# Fitting a nanobody to a helical face of a MarR regulator

A helical protein surface poses a mixed chemical problem. Its leucines and isoleucines offer nonpolar area to bury, but they lie among glutamate, glutamine, serine and histidine side chains that lose their hydrogen bonds to water when covered. The target here, a DNA-binding MarR family transcriptional regulator from Roseobacteraceae, presents such a surface to a nanobody.

Target sequence: MKQGIDDKRRMASVVLLERFVRDIYPIKHSKAIQPLQWSILRYLSEMPADRCEVRWIAEFLGLTRAPVTRAIATLEARNLVRQEINSQDARTKKVVLTEQGLHILASDPIILAAERIRQLSEPDQEQFMKSIRTLALKFGSDESEQY

Starting nanobody: EVQLVESGGGVVQPGGSLRLSCAASGFDFSSEPMYWYRQAAGIERELIASILPTGYSFYVKSVKGRFTISRDNSENTMYLQMNSLRAEDTGLYYCAKDYYLEIDVNVNNVQESLYWGQGTLVTVSS

Predicted complex (target, then binder):
């Protein structure tokens, strides 16, 4: 009986995390920016220009190049990124944020959701971040796959 | 009426520093993202930095690490601290805000959807 109550509390916590993650992203519609597309935009805003080729983006995200190439094409069609031929190696292209791409990052669901964590007390933030890191590393994240 | 008034521009040698201010009025400053743009002679205005109501900020790569955007919501003022200035930083610096509270993903000319200040001139020369 007591063990079953503790298991219910653990399950409820995971259900709340699932709901939190689901609620991060706005209501789905045909024009919504998808999670992979947000990850690419955020990556481009944070990384040096020489790390902004499809191969490096795919490597960072743990994906093959094909889905990344499709996501970049969609972002380019929406004028959020553009591709430029690398002047140092014409066989490769750099992906750069456009003005609109940098501007839309103010609406990035991950950045906005991180602000909700800030609403916790400092000790609770520290404990939450420590706990989540422990769980994420146990689920197949290696130290070599750092964000 | 929305007003954005930049100040703090001037002449400085390469490697020098300047701090720009943008005094804002006529809207709820503390609830809105704000932007710094610059315009060199013969070039279109370019977005260089943005800041969310919370202080989270973004930069173009050419200024990242040298420029710091900040805001004081109690004074309705945004700042741009510019360090390690270079000749290519010369230009007219503008603060800006969104005309609409929701940012449209499909806007083809984002600058037409912004309110602008009058600009403050920064000259970096030896």
């Amino acid at each position: 009986m007591k063990q079953g109550i503790d298991d219910k509390r653990r399950m409820a916590s995971v259900v709340l995390l699932e709901r939190f993650v689901r609620d991060i992203y706005p209501i789905k519609h045909s024009k919504a920016i998808q999670p992979l597309q947000w990850s690419i935009l955020r990556y481009l805003s944070e990384m040096p220009a020489d790390r902004c080729e499809v191969r490096w983006i795919a490597e960072f995200l743990g994906l093959t190049r094909a889905p990344v190439t499709r996501a970049i094409a969609t972002l380019e069609a929406r004028n959020l990124v553009r591709q430029e031929i690398n002047s140092q190696d014409a066989r490769t292209k750099k992906v750069v944020l456009t003005e609109q791409g940098l501007h839309i990052l103010a609406s990035d669901p991950i950045i906005l959701a991180a602000e909700r964590i800030r609403q916790l007390s400092e000790p609770d933030q520290e404990q939450f971040m420590k706990s989540i890191r422990t769980l994420a590393l146990k689920f197949g994240s290696d130290e070599s796959e750092q964000y | 009426e929305v007003q954005l008034v930049e100040s703090g521009g001037g002449v400085v040698q390469p490697g020098g520093s300047l701090r720009l201010s943008c005094a804002a009025s006529g809207f709820d400053f503390s609830s809105e993202p704000m932007y710094w743009y610059r315009q060199a002679a013969g070039i279109e205005r370019e977005l260089i930095a943005s800041i969310l109501p919370t202080g989270y900020s973004f930069y173009v790569k050419s200024v990242k690490g040298r420029f710091t955007i900040s805001r004081d919501n109690s004074e309705n003022t945004m700042y741009l601290q510019m360090n390690s200035l270079r000749a290519e930083d010369t230009g007219l610096y503008y603060c800006a805000k969104d005309y609409y509270l929701e940012i449209d993903v499909n806007v083809n000319n984002v600058q037409e959807s912004l309110y602008w200040g009058q600009g403050t001139l920064v000259t970096v020369s030896s």

All structures and effects on binding described here are computed, not measured. Numbering runs sequentially along each chain and follows no antibody scheme. Each mutant is compared with its parent, the best design so far. CDR1, CDR2 and CDR3 are the nanobody's variable loops.

## F58Y/V107T

Problem. These replacements introduce hydroxyl groups into CDR2 and CDR3. How does the mutant compare with the starting design?

Solution. Predicted affinity decreases sharply. In the parent, F58 rests against target L105 and I111, while binder V107 only grazes target Q100. The mutant cannot be placed reliably on the target. A hydroxyl may be awkward among the ring's nonpolar neighbours, but the effects of the two replacements cannot be separated.

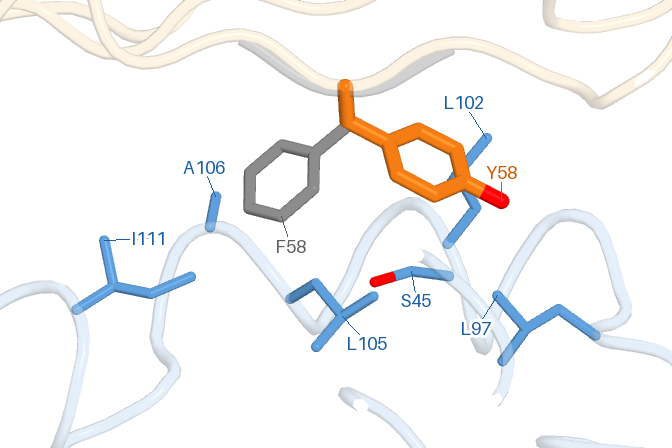
F58Y laid onto the parent's pose, with the old side chain gray, the new one orange and target residues, including L102, L105 and I111, blue. Only one of the repeated predictions is pictured each time, with dashes for its possible hydrogen bonds; the text follows the consensus of the predictions, so the two can differ.

## Y35R

Problem. What happens when arginine takes the place of a CDR1 tyrosine?

Solution. The mutant is a far poorer predicted binder. Binder Y35 both lies against target H103 and hydrogen-bonds to it, whereas arginine yields no dependable model of the complex. Arginine can donate hydrogen bonds, but its flexible, charged chain probably cannot stand in for a flat ring with a precisely held hydroxyl.

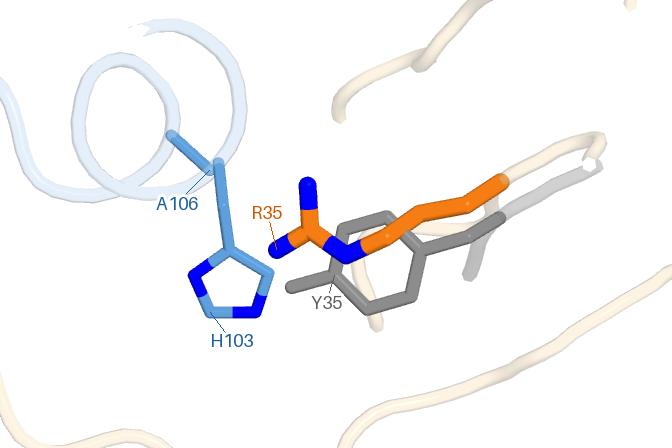
Y35R beside target H103 and A106.

## V110P

Problem. Proline is close to valine in size. How does it fare at this CDR3 position?

Solution. It brings a large decrease in predicted affinity. The parent's V110 sits against target E99 and H103, and the mutant's position is uncertain. Proline restricts the backbone and removes its amide hydrogen, which may distort this part of the loop.

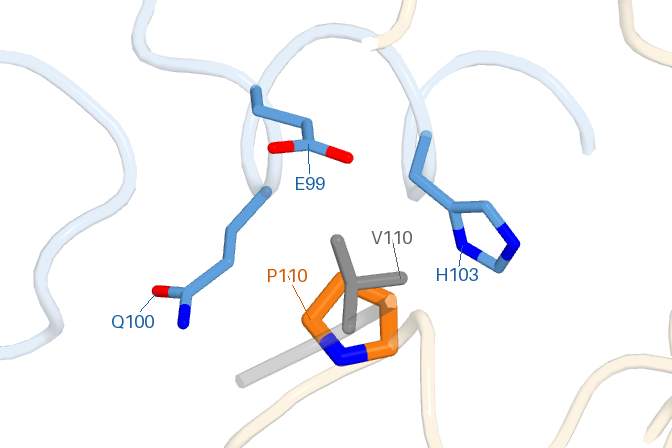
V110P with target E99, Q100 and H103.

## L52F/Y56N

Problem. CDR2 gains an aromatic ring at one position and gives one up at another. What is the net effect?

Solution. This is a much poorer predicted binder. In the parent, L52 touches target A106, and binder Y56 covers target I111. No convincing complex emerges for the mutant. Phenylalanine may crowd the alanine, or asparagine may leave the isoleucine exposed, but neither replacement is tested alone.

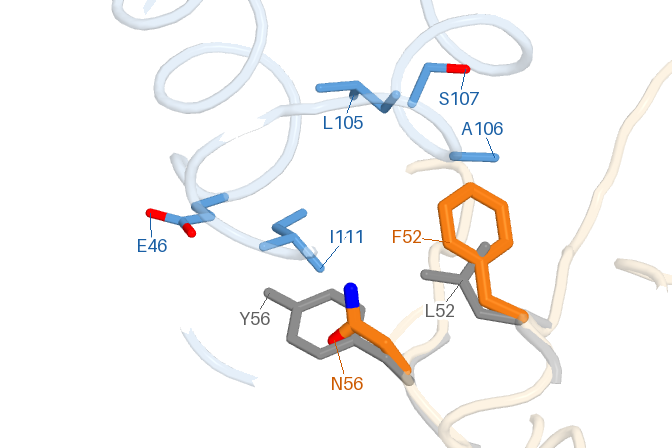
L52F/Y56N laid onto the parent's pose near target L105, A106 and I111.

## V110K/Q111F

Problem. Neighbouring CDR3 residues become lysine and phenylalanine. Which way does predicted affinity move?

Solution. It decreases steeply. Binder V110 and Q111 both contact target E99, the glutamine also through a hydrogen bond. Lysine could in principle pair with that glutamate, but the mutant has no trustworthy placement to support this. Phenylalanine cannot make the hydrogen bond, a plausible cost, although either replacement could be responsible.

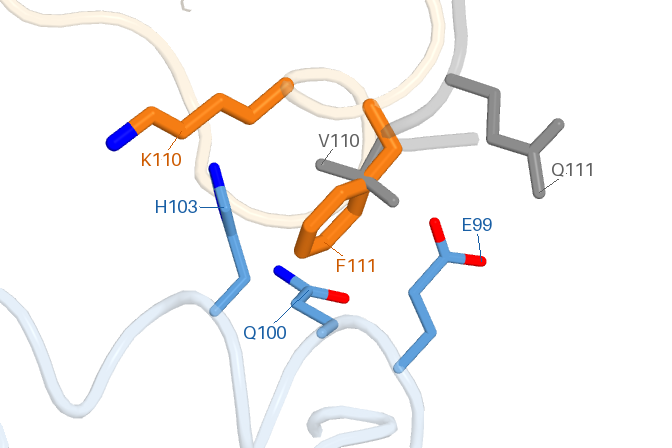
V110K/Q111F superimposed on the parent's pose, with target E99, Q100 and H103.

## L114S

Problem. A CDR3 leucine becomes a small, polar serine. What follows?

Solution. Predicted affinity decreases greatly. Binder L114 only brushes target H103, yet with serine the binding arrangement is unresolved. So light a contact does not explain the loss. The leucine may instead help support the shape of the loop.

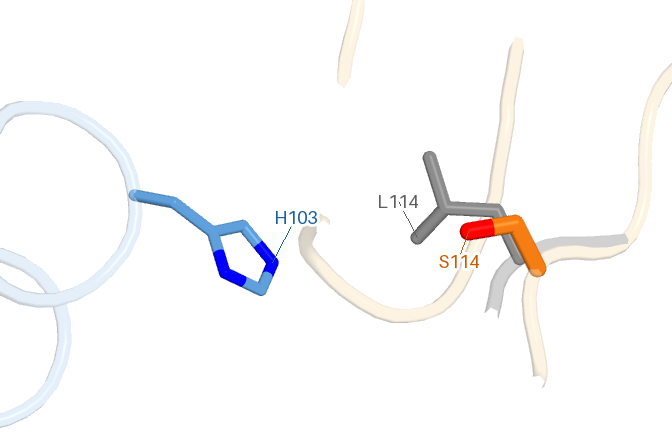
L114S laid onto the parent's pose beside target H103.

## F58T

Problem. How does a short, branched threonine compare with phenylalanine in CDR2?

Solution. Threonine makes a far poorer predicted binder. The parent's ring spans target L105 and I111, while the mutant has no reliable fit. Threonine presumably gives up nonpolar coverage without supplying a compensating interaction.

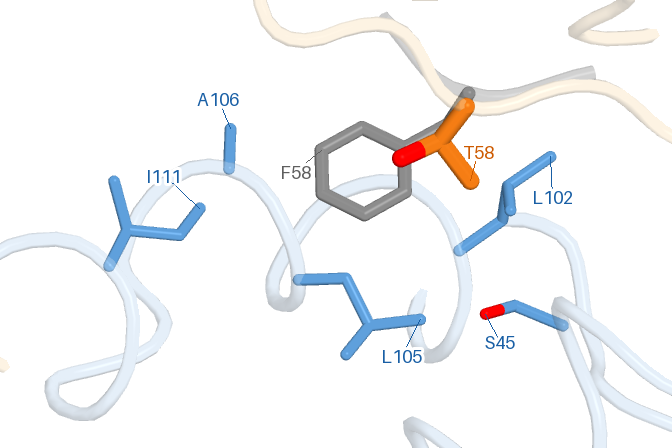
F58T among target S45, L102, L105 and I111.

## V105A

Problem. What is the effect of trimming this CDR3 valine to alanine?

Solution. A large decrease in predicted affinity follows. Binder V105 nestles against target I33 and I104, and the alanine mutant cannot be positioned with confidence. A lone methyl group is probably too small to cover this hydrophobic patch.

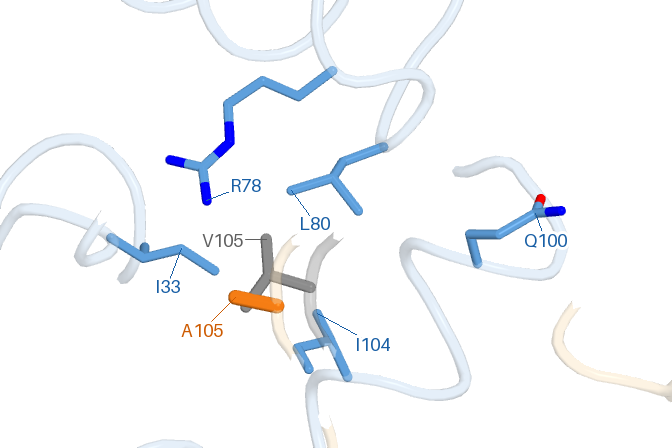
V105A with target I33, L80 and I104.

## D104S

Problem. Serine removes a negative charge from CDR3. How does the mutant rank?

Solution. It is a poorer predicted binder. Binder D104 has no persistent contact with the target, and the mutant's placement is uncertain, so contacts do not explain the result. The aspartate might help organize the loop.

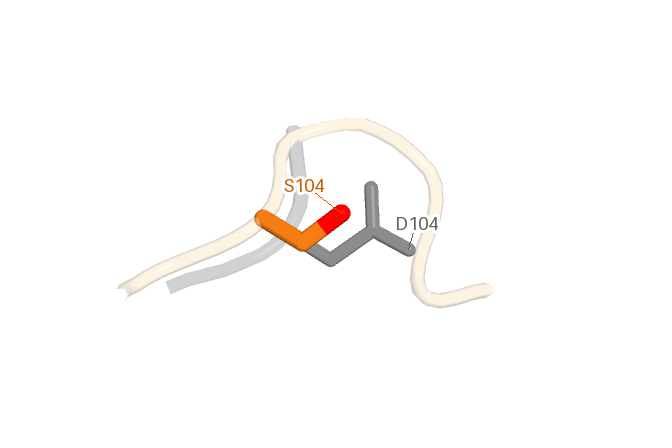
D104S, with no target residue close enough to be drawn.

## Y35N

Problem. Asparagine puts a small, neutral amide in place of the CDR1 tyrosine. What results?

Solution. Predicted affinity decreases markedly. The parent's tyrosine offers target H103 both a ring surface and a hydrogen bond, and no credible complex is found with asparagine. The amide can form hydrogen bonds but is likely too short to reach the same partner.

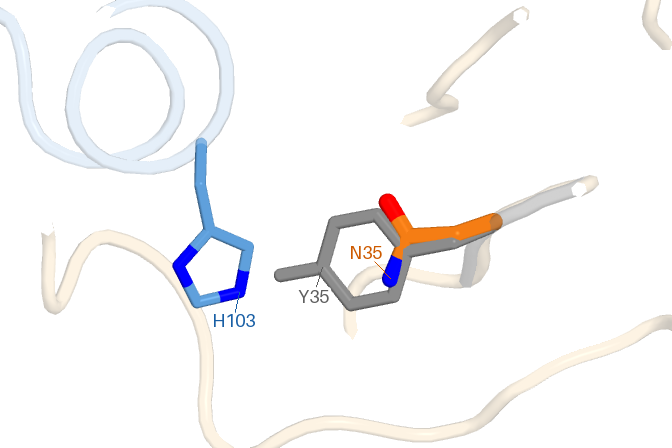
Y35N overlaid on the parent's pose at target H103.

## L52V

Problem. A CDR2 leucine is shortened to valine. How does the design respond?

Solution. Predicted affinity increases. Leucine contacts target A106, and valine keeps that contact while also meeting target I111. Its compact shape, branched close to the backbone, may let the loop settle more snugly on this nonpolar surface. L52V is carried forward.

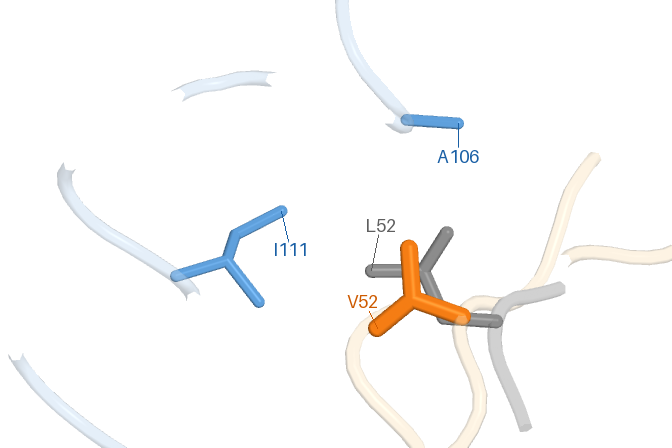
L52V beside target A106 and I111.

## L114F

Problem. With L52V in the parent, what does exchanging a CDR3 leucine for phenylalanine do?

Solution. It gives a much poorer predicted binder. Leucine makes only glancing contact with target H103, and the mutant's docking is unclear, so the interface offers little explanation. Since serine also fares badly here, the loop may depend on leucine's particular size and shape.

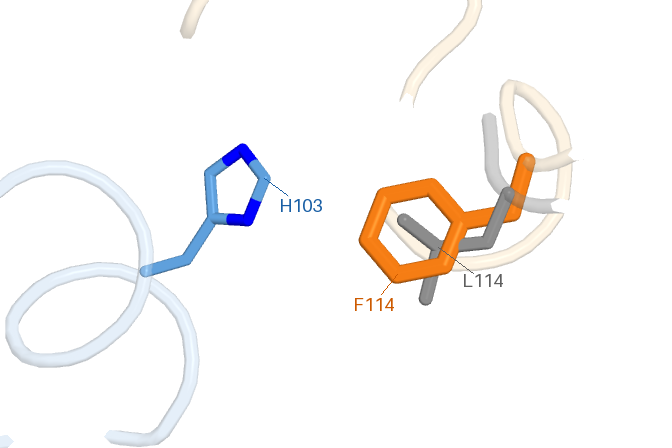
L114F near target H103.

## V110S

Problem. Serine trades a CDR3 valine's methyl groups for a hydroxyl. What is the outcome?

Solution. Predicted affinity decreases substantially. In the current parent, V110 lies against target Q100 and H103. Serine loses the histidine contact and only skims the glutamine. This suggests that valine's nonpolar bulk matters: even polar target residues have rings and methylene groups to pack against.

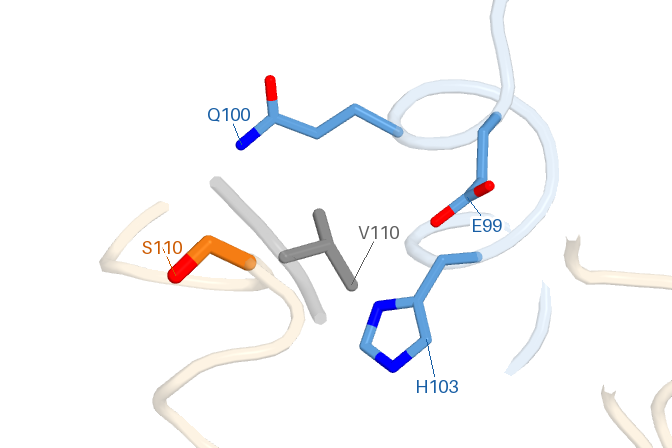
V110S alongside target E99, Q100 and H103.

## V105P

Problem. Proline replaces valine in the middle of CDR3. How does this mutant compare?

Solution. It is a better predicted binder. Valine touches target I33 and I104, whereas proline in this model rests on I104 alone, so added contact does not explain the gain. Unlike alanine, proline retains valine's carbon bulk, and it may also hold the loop in a suitable shape. V105P joins L52V in the parent.

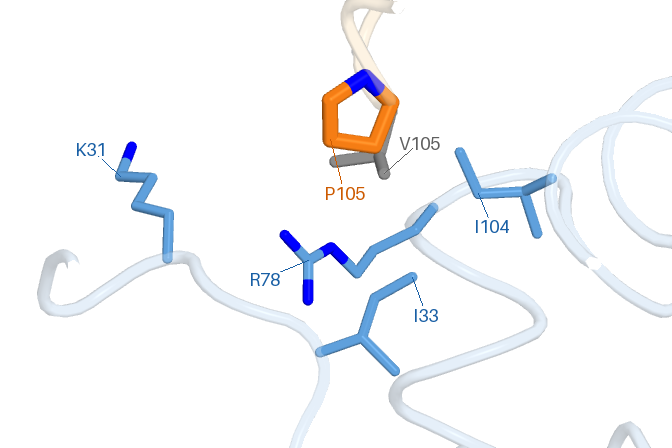
V105P with target K31, I33, R78 and I104.

## Y35L

Problem. How does a bulky, purely nonpolar leucine fare in place of the CDR1 tyrosine?

Solution. Predicted affinity decreases sharply. Leucine cannot reproduce tyrosine's hydrogen bond to target H103, and the modelled complex is unreliable. Taken with the arginine and asparagine mutants, this suggests that the position needs ring shape, reach and hydrogen bonding together.

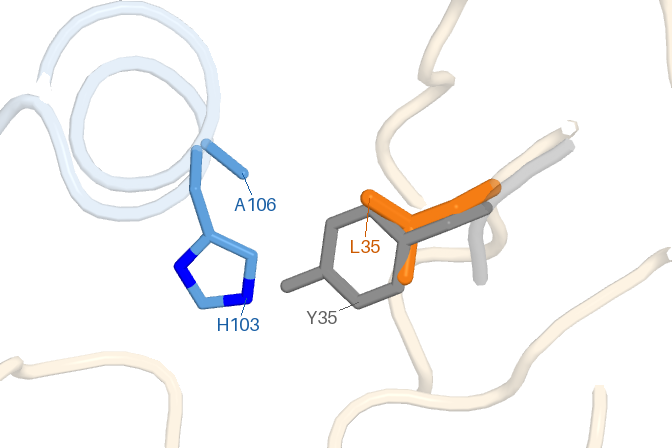
Y35L next to target H103 and A106.

## D28T/F58N

Problem. CDR1 loses an acidic group while a CDR2 ring becomes an amide. What does the pair do?

Solution. Predicted affinity increases. Binder residue 28 has no lasting target contact in either form. Where binder F58 covers target L105 and I111, N58 contacts target L102 and L105 and hydrogen-bonds to target S45. Binder Y35 also gains contact with target A106.

Asparagine may offer a hydrogen-bonding geometry that tyrosine and threonine do not, although those were tried in an earlier parent. No mutant separates F58N from D28T, so the gain belongs to the pair, and both are carried forward.

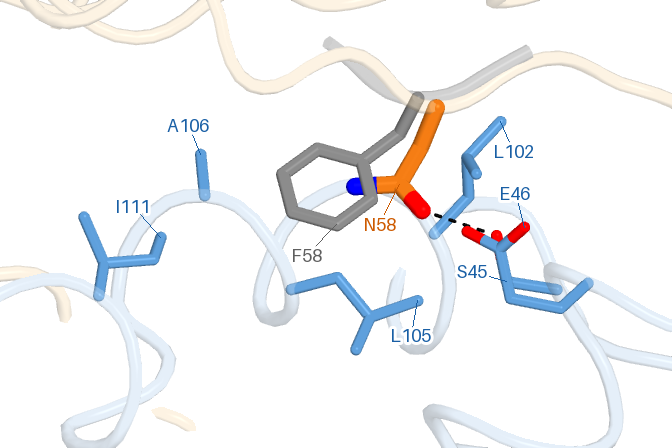
F58N among target S45, L102, L105 and I111.

## N108P

Problem. What happens when a CDR3 asparagine becomes proline?

Solution. Predicted affinity is essentially unchanged. The backbone of binder N108 hydrogen-bonds to target Q100, while proline makes only faint contact there. A stiffer loop may offset the lost bond. The parent keeps its asparagine.

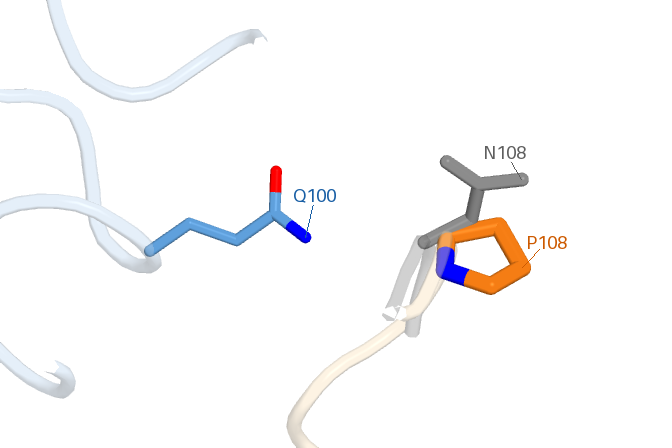
N108P beside target Q100.

## N109L

Problem. A CDR3 amide gives way to a similarly sized leucine. How does the mutant fare?

Solution. It is a far poorer predicted binder. Binder N109 scarcely meets target Q100, and the mutant has no well-defined placement. The contacts leave this unexplained, though asparagine can support turn conformations that leucine adopts less readily.

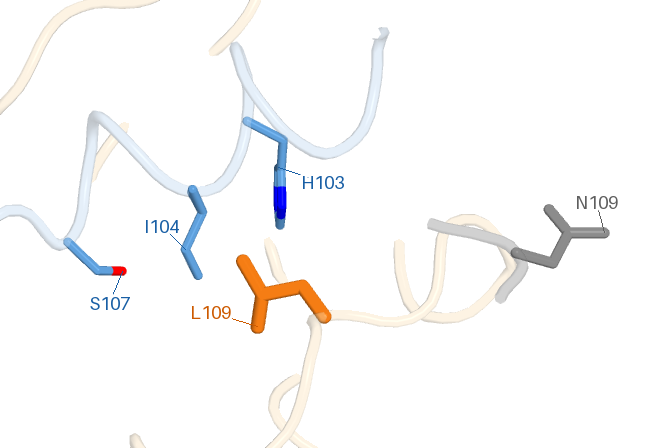
N109L laid onto the parent's pose near target H103, I104 and S107.

## D28T/L52V/F58N/V105P

The best design of the series carries these four replacements. It is a far better predicted binder than the start, and its interface is modelled with confidence.

Final nanobody: EVQLVESGGGVVQPGGSLRLSCAASGFTFSSEPMYWYRQAAGIERELIASIVPTGYSNYVKSVKGRFTISRDNSENTMYLQMNSLRAEDTGLYYCAKDYYLEIDPNVNNVQESLYWGQGTLVTVSS

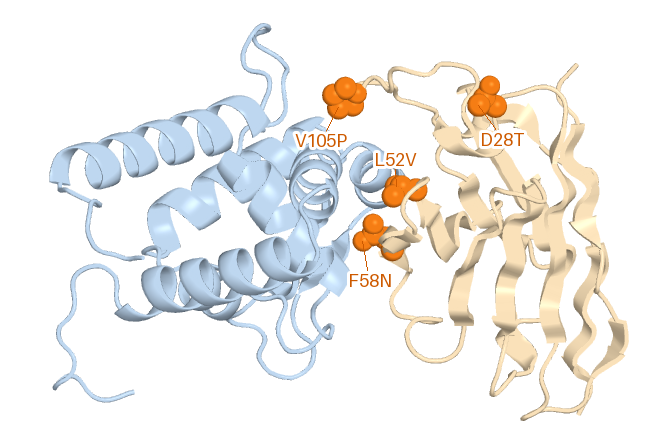
The whole final complex, with the target pale blue, the binder pale orange and the side chains that differ from the start as orange spheres.

## What this target wants from a binder

The predictions favor surrounding target H103 with both polar and nonpolar partners. Binder Y35 and D98 hydrogen-bond to it, while the tyrosine ring and binder L47, I103 and V110 lie against it. Nearby, binder Y37 and Q111 hydrogen-bond to target E99.

On the hydrophobic patches, fit appears to matter more than size. Compact binder V52 meets target A106 and I111, with binder Y56 also covering that isoleucine. Binder P105 touches both target I33 and I104 in the final model. Binder N58, favored together with T28, combines packing against target L102 and L105 with a hydrogen bond to target S45.

Further polar contacts complete the modelled interface, though most are not tested by replacement. The framework lysines K61 and K64 reach the target backbone from L44 to M47, and K64 forms a salt bridge with target E46. Binder N106 hydrogen-bonds to target R78.

The predictions argue against replacing binder Y35 or V110, shrinking position 105 to alanine, or putting threonine at 58. They also favor keeping binder D104, N109 and L114, where replacements lower predicted affinity even though these residues make little or no contact with the target.